Scientist: The starting design is a nanobody against EthD, an ethyl tert-butyl ether degradation protein from Alicyclobacillaceae.

The target sequence is MVKMVVLYKQPENSELFDEKYFGEHLELNAMTPGIVRSEISRFFDLRGGQTEYYVMAEVYFADRDALLFALKSPESKAAGAQLQSFASGLATFHFAEVIEA

The nanobody sequence is QVQLVESGGGLVQAGGSLRLSCGASGTISSFDRMGWYRQASGKQRELVASITFGGSAKYADSVKGRFTISRDNAKNTVYLQMNSLKPEDTAVYYCKADDTRPNSYSFYWGQGTQVTVSS

Folding the sequences together gives this model.
Amino acid sequence: MVKMVVLYKQPENSELFDEKYFGEHLELNAMTPGIVRSEISRFFDLRGGQTEYYVMAEVYFADRDALLFALKSPESKAAGAQLQSFASGLATFHFAEVIEA
Amino acid sequence: QVQLVESGGGLVQAGGSLRLSCGASGTISSFDRMGWYRQASGKQRELVASITFGGSAKYADSVKGRFTISRDNAKNTVYLQMNSLKPEDTAVYYCKADDTRPNSYSFYWGQGTQVTVSS
């Protein structure tokens, strides 16, 4: 099991970000081949303050080969292009192996 | 962890019927939306039908009147009754389940079940 982790910094317009991300992007990204599951989380501060990051996405694949195939897919490219239209400069991408306890 | 397992696929002649089932394994109590998608060879995956926890259903135009989605909330199971099957319904059928919470969202895909409709 491997995952892609996407961290989004605070957007200037959170209403627009939420509309484009939750209303459109997640549907496009869900069509990417080989996704086992996806988990989307909002950050919160234990003291109620502002966080550096706004949203985290964790997208799970069976193995590294499935992830590589997914990243080359037209579906992933379409989702990425749509993401750039409203979140340019906000996202960082990270890749990890899942260690099960 | 949560896994979706589809069953009920197979080979059927045009005009026939199949019933697909998708059960969730794991410890999640409910999904706010469950649905069926299909992918024909060389094509992109498309929505067939979805249903909310409360029973509100949506259908692709190509299957309205022929397919019926239903769910058993106690079992976290979704069903697709497919009647009047056509060769163009041939595809791998995937179950998807959504878990929406105030500060998080998750979705899960099944591995798929093949439906083949012969002419």

How does it sit?

Colleague: All structures and outcomes here are computed, with no measurement behind them. Numbering runs sequentially along each chain, without an antibody scheme.

The binder's CDR3 lies along a target strand. Its Asn103, Tyr105 and Phe107, followed by framework Trp109, form backbone hydrogen bonds with the target's Arg42, Ile40, Ser38 and Val36, respectively. Trp109 also hydrogen-bonds to the backbone of target Ala30 and packs against Ala30, Met31 and Ile35. The binder's framework Tyr37 rests on that same helical Met31.

Scientist: The first candidate is A57T, at a CDR2 alanine with no steady target contact. What is the expected outcome?

Colleague: Binding is likely comparable. Threonine makes no steady contact either, so its extra bulk probably goes unnoticed. The starting design remains the running best.

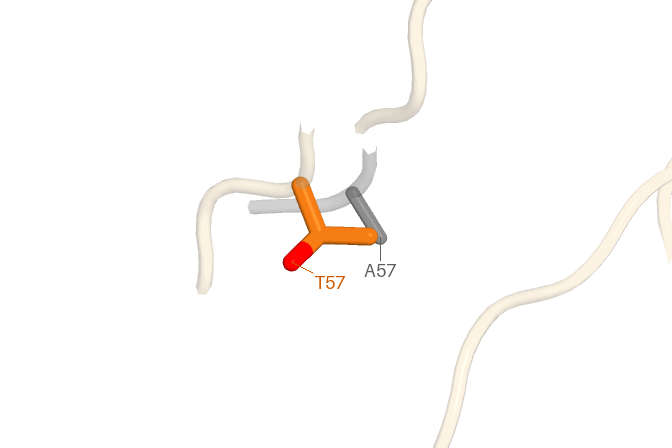
A57T has no target residue near enough to draw; close-ups show the old side chain in gray, the new in orange and target residues in blue. In every panel, a dashed line is a polar contact in that particular model; the text follows the consensus of the predictions, so the two can differ.

Scientist: Phe107 in CDR3 packs against the target's Ala30, Ile35 and Ser38. With F107L, should we expect improvement?

Colleague: No, expect a steep decline. No reliable pose emerges, so new contacts can't be described. Leucine is hydrophobic but may be too small to replace the ring between helix and strand.

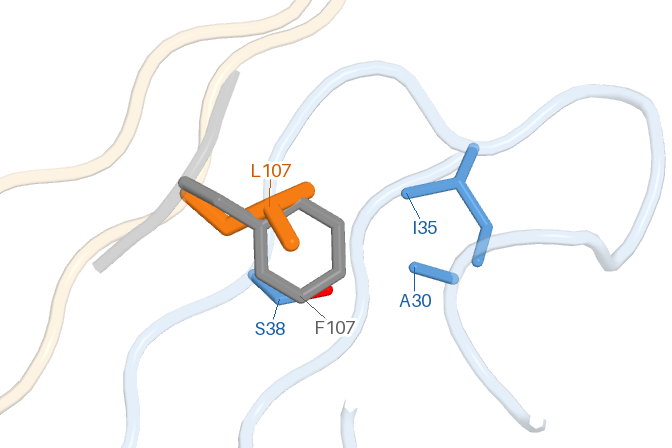
F107L is shown with target Ala30, Ile35 and Ser38.

Scientist: Pro102 in CDR3 has no lasting contact with the target. Does P102D compromise binding relative to the running best?

Colleague: Yes, it is predicted to. Aspartate also stays clear, so contacts don't explain the loss. Proline's rigidity may help shape the loop.

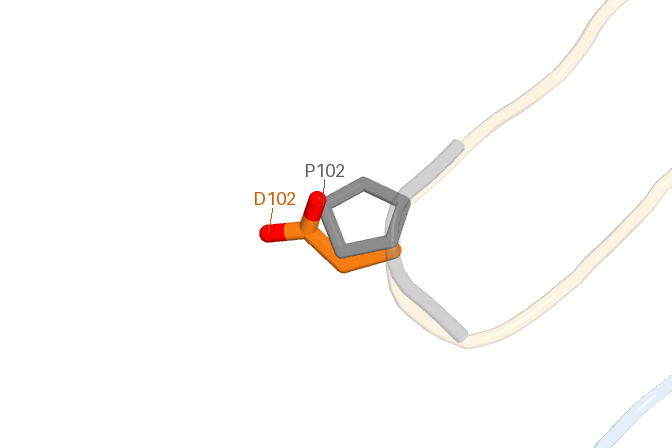
P102D is shown, with no target residue close enough to draw.

Scientist: Ser104 in CDR3 only grazes the target's Ile40 and Ser41. Is the S104R variant predicted to bind more strongly?

Colleague: No, more weakly. Arginine finds no steady partner, binder Asn103 loses its backbone bond to target Arg42, and binder Ser106 leaves target Glu39. The long, charged side chain may unsettle this stretch of the loop.

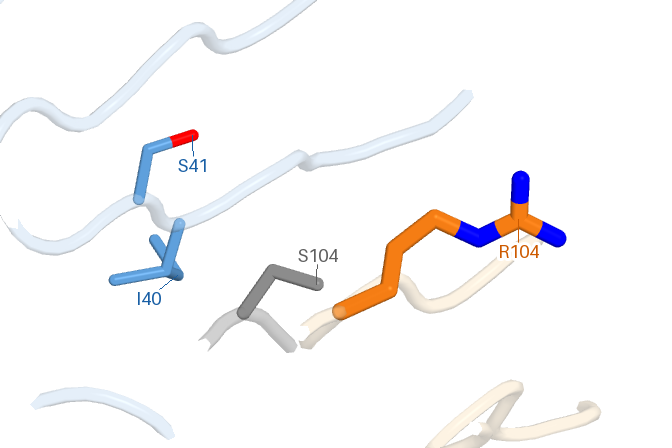
S104R is shown with target Ile40 and Ser41.

Scientist: Lys96, at the base of CDR3, just brushes target Ala30. Does K96W compromise recognition?

Colleague: Yes, the prediction is for poorer recognition. Tryptophan gains no steady contact, while binder Ser106 loses target Glu39 and binder Phe107 loses target Ile35. Its bulk may displace the loop.

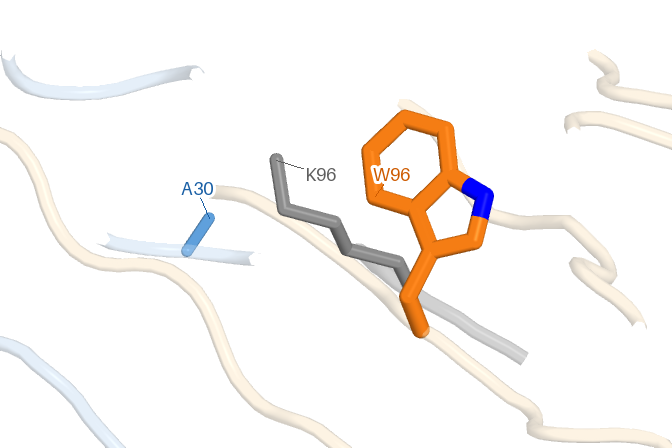
K96W is shown with target Ala30.

Scientist: Tyr105 in CDR3 lies against the target's Leu26 and Ile40. Is Y105M a gain-of-affinity substitution?

Colleague: No, it reduces predicted affinity. Methionine keeps the backbone bond to Ile40 but packs against target Phe22 instead. Binder Phe107 trades the target's Ala30 and Ile35 for Leu26, binder Ser106 leaves target Glu39, and binder Gln44 meets target Glu75. That suggests the nanobody settles differently without tyrosine's flat ring.

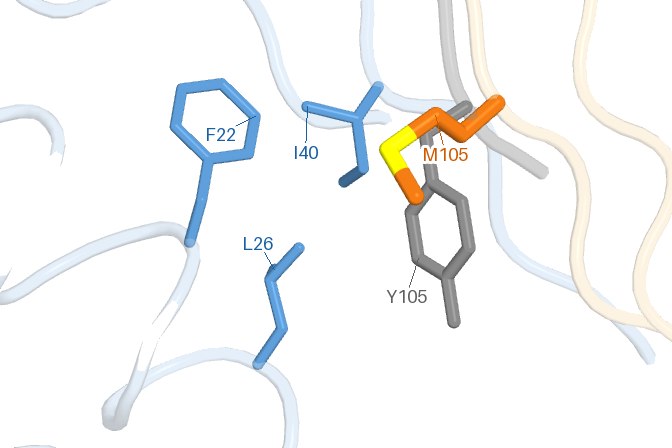
Y105M is shown with target Phe22, Leu26 and Ile40.

Scientist: Asn103 in CDR3 makes the backbone bond with target Arg42. How is N103S expected to compare with the running best?

Colleague: Binding is likely impaired. Serine only skims the target's Ile40, Ser41 and Arg42, and the bond is gone. Asparagine may favor the loop shape that presents the backbone for pairing.

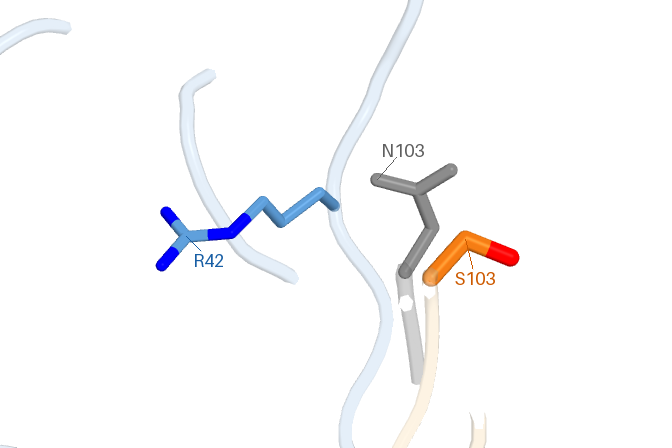
N103S is shown with target Arg42.

Scientist: Tyr108 in CDR3 rests on target Arg37. Should we expect Y108F to improve the binder?

Colleague: No, expect no meaningful change. Phenylalanine rests on Arg37 too, so the hydroxyl seems dispensable. We keep tyrosine.

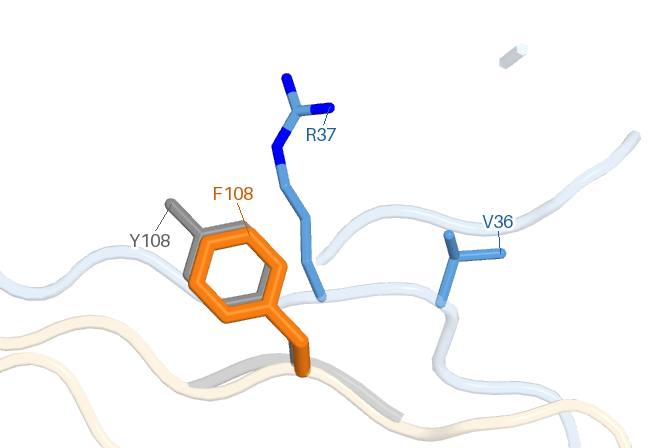
Y108F is shown with target Val36 and Arg37.

Scientist: Ser106 in CDR3 sits against target Glu39. Does S106N compromise binding?

Colleague: Yes, modelled binding is weaker. Asparagine still touches Glu39, but binder Phe107 loses target Ile35. A larger side chain here may nudge its neighbor out of place.

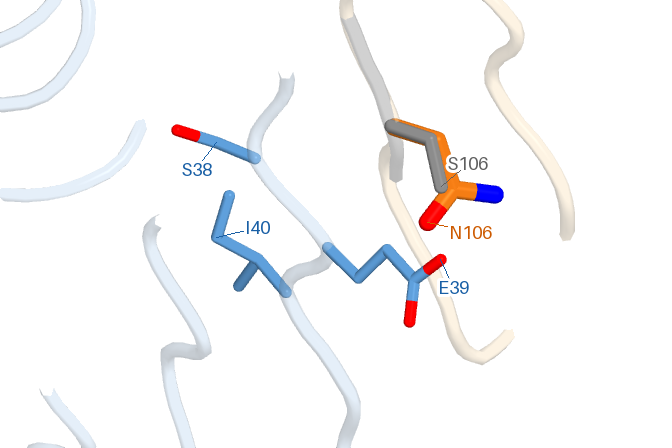
S106N is shown with target Ser38, Glu39 and Ile40.

Scientist: Take that serine beside Glu39 again. Is the S106D variant predicted to bind more strongly?

Colleague: No, far more weakly. Aspartate hydrogen-bonds to the backbone of target Ile40 but presses its negative charge against Glu39. Binder Asn103 and Tyr105 lose their backbone bonds to the strand, and Tyr105 picks up target Phe22. Since similarly sized asparagine costs less, repulsion probably adds to the damage.

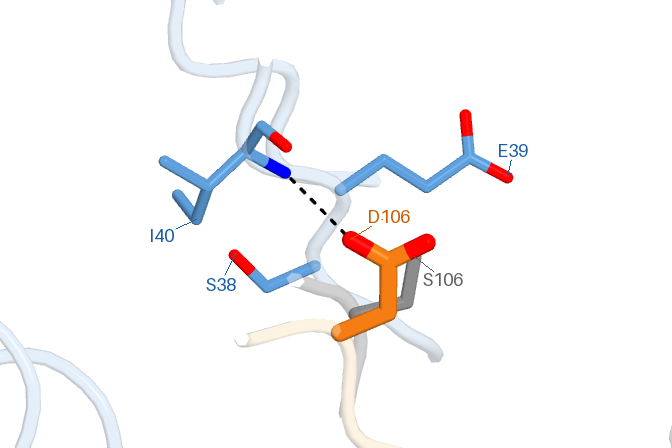
S106D is shown with target Ser38, Glu39 and Ile40.

Scientist: Back to Phe107, which contacts the target's Ala30, Ile35 and Ser38. Does F107Q compromise recognition?

Colleague: Yes, severely, by the prediction. The binder finds no convincing placement. A flexible, polar glutamine is probably a poor substitute for a ring on this largely nonpolar patch.

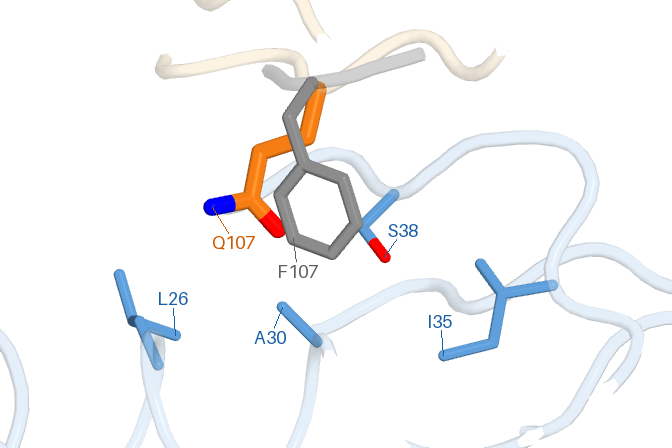
F107Q is shown with target Leu26, Ala30, Ile35 and Ser38.

Scientist: Is Y108R, replacing the tyrosine on target Arg37, a gain-of-affinity substitution?

Colleague: No, predicted affinity is about the same, so tyrosine stays. The new arginine packs against Arg37 despite their like charges. Arginines can stack, and water may screen the repulsion. This position seems tolerant.

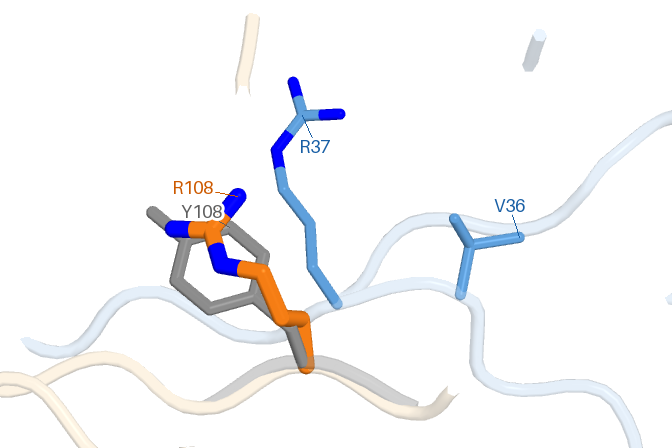
Y108R is shown with target Val36 and Arg37.

Scientist: What is the expected outcome of F107W, again replacing the ring on the target's Ala30, Ile35 and Ser38?

Colleague: Binding is likely much impaired, and no trustworthy pose remains. Being aromatic evidently isn't enough; tryptophan's double ring may be too broad for the space.

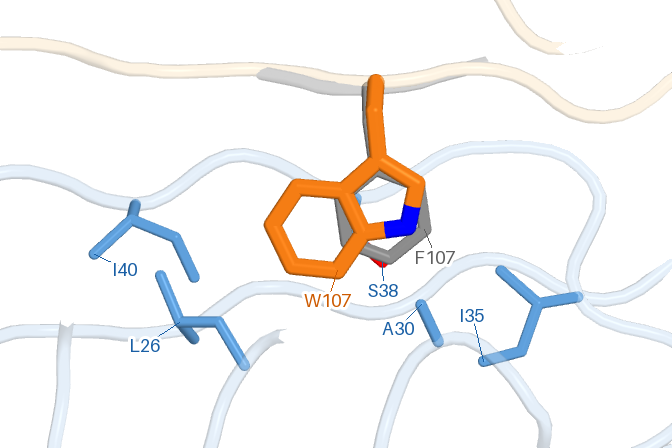
F107W is shown with target Leu26, Ala30, Ile35, Ser38 and Ile40.

Scientist: Asp99 in CDR3 makes no steady target contact. If we introduced D99R, should we expect improvement?

Colleague: Yes, improvement is expected, and this candidate becomes the running best. Arginine makes no steady contact either, so the contacts offer no explanation. Reversing the charge might alter the loop's shape or its longer-range attraction to the target.

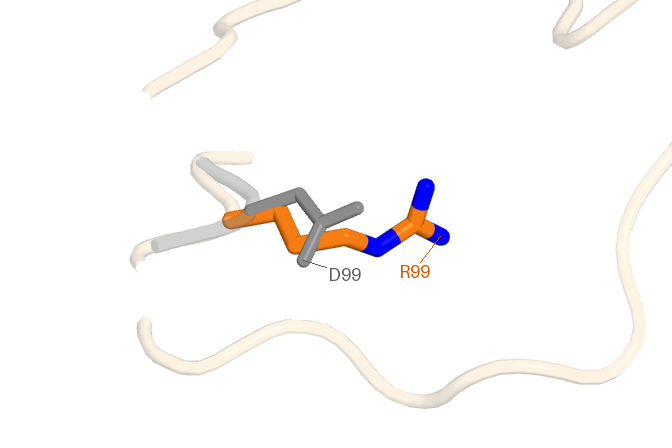
D99R is shown, with no target residue within drawing range.

Scientist: With D99R carried forward, does Y105R, replacing the tyrosine on target Leu26 and Ile40, compromise binding?

Colleague: No, it is predicted to roughly match the running best, which stays unchanged. Arginine keeps both the packing and the backbone bond with Ile40, and touches target Phe22 instead of Leu26. Its long chain and flat tip may stand in for the ring.

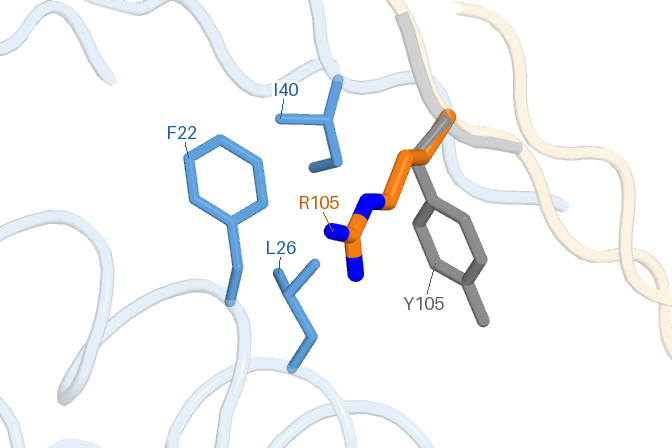
Y105R is shown with target Phe22, Leu26 and Ile40.

Scientist: The running best still has Phe107 against the target's Ala30, Ile35 and Ser38. Is the F107Y variant predicted to bind more strongly?

Colleague: Yes, and it becomes the running best, carrying D99R too. Tyrosine retains the packing on Ala30 and Ser38 and the backbone bond to Ser38, though not the Ile35 contact. A single aromatic ring seems to be the shape that fits. No new hydrogen bond appears, so the hydroxyl's benefit is unexplained.

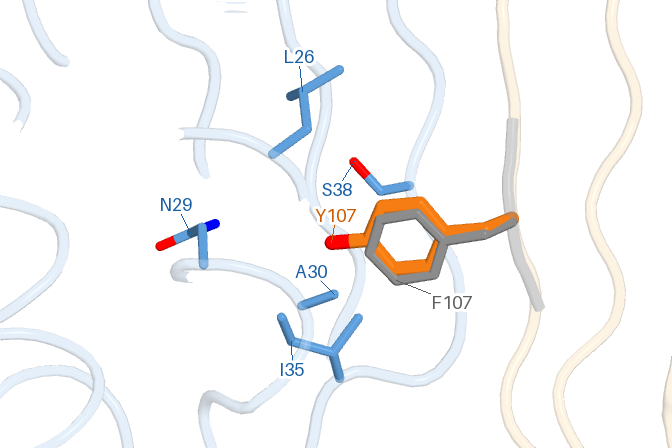
F107Y is shown with target Leu26, Asn29, Ala30, Ile35 and Ser38.

Scientist: On that background, does Y105L, at the tyrosine touching target Leu26 and Ile40, compromise recognition?

Colleague: Yes, predicted recognition falls sharply. Leucine holds on to Ile40, backbone bond included, and swaps Leu26 for target Phe22. Binder Tyr107 moves from target Ala30 to Leu26. Binder Trp109 loses its bond to Ala30 and its packing on Met31, gaining packing on Val36, while binder Gln44 meets target Glu75. As with methionine, an aliphatic replacement seems to loosen the hold on the helix.

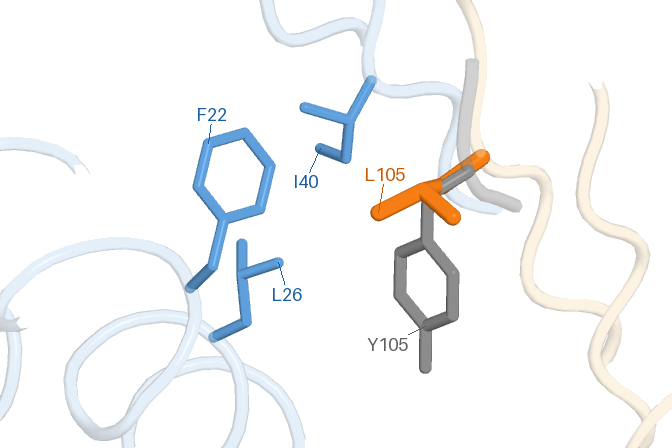
Y105L is shown with target Phe22, Leu26 and Ile40.

Scientist: Is Y105F, at the same tyrosine on Leu26 and Ile40, a gain-of-affinity substitution?

Colleague: No, computed affinity is essentially unchanged. Phenylalanine preserves both contacts and the backbone bond, although binder Arg45 loses its contact with target Met31. The ring appears to matter more than the hydroxyl. Tyrosine stays.

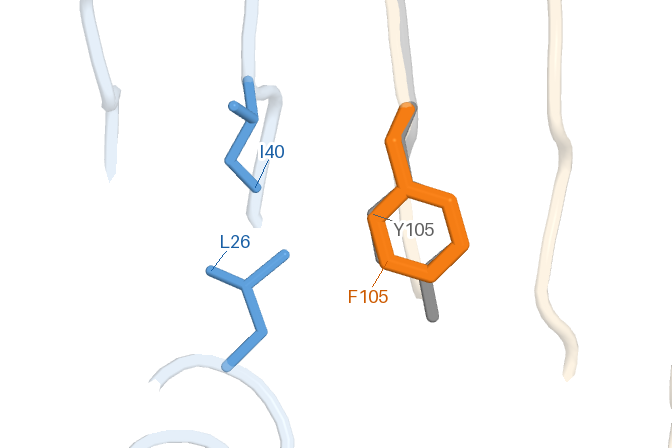
Y105F is shown with target Leu26 and Ile40.

Scientist: Which design comes out best overall?

Colleague: The one with D99R and F107Y, predicted to bind far better than the start, with a confident interface. It keeps the original backbone pairing, and its framework Gln1 and Arg45 also touch the target's Arg37 and Met31, respectively.

Its sequence is QVQLVESGGGLVQAGGSLRLSCGASGTISSFDRMGWYRQASGKQRELVASITFGGSAKYADSVKGRFTISRDNAKNTVYLQMNSLKPEDTAVYYCKADRTRPNSYSYYWGQGTQVTVSS

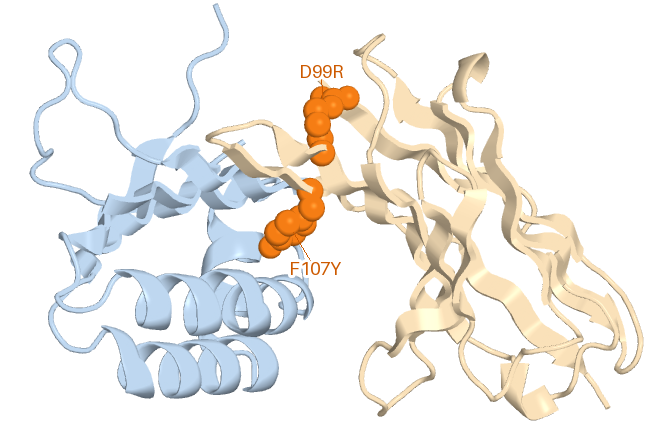
The final complex has the target in pale blue, the binder in pale orange and the side chains that differ from the start as orange spheres.

Scientist: So what does this target want from a binder?

Colleague: The predictions favor a CDR3 whose backbone pairs with the target strand from Val36 to Arg42, with side chains reaching the neighboring helix. Binder position 107, against target Ala30 and Ser38, prefers a single aromatic ring, tyrosine most of all; leucine, glutamine and tryptophan fare very badly. Position 105, over target Ile40, suits a flat group, as in tyrosine, phenylalanine or arginine, rather than methionine or leucine. Position 106 favors small, neutral serine, and especially disfavors a negative charge beside target Glu39.

Position 108 is more forgiving. Binder Trp109 and Tyr37 cover target Met31, though no substitution tests them. Around this core, the predictions favor arginine at 99, keeping Pro102 and Asn103, and avoiding tryptophan at 96 or arginine at 104, since even residues that hardly touch the target can change how the binder fares.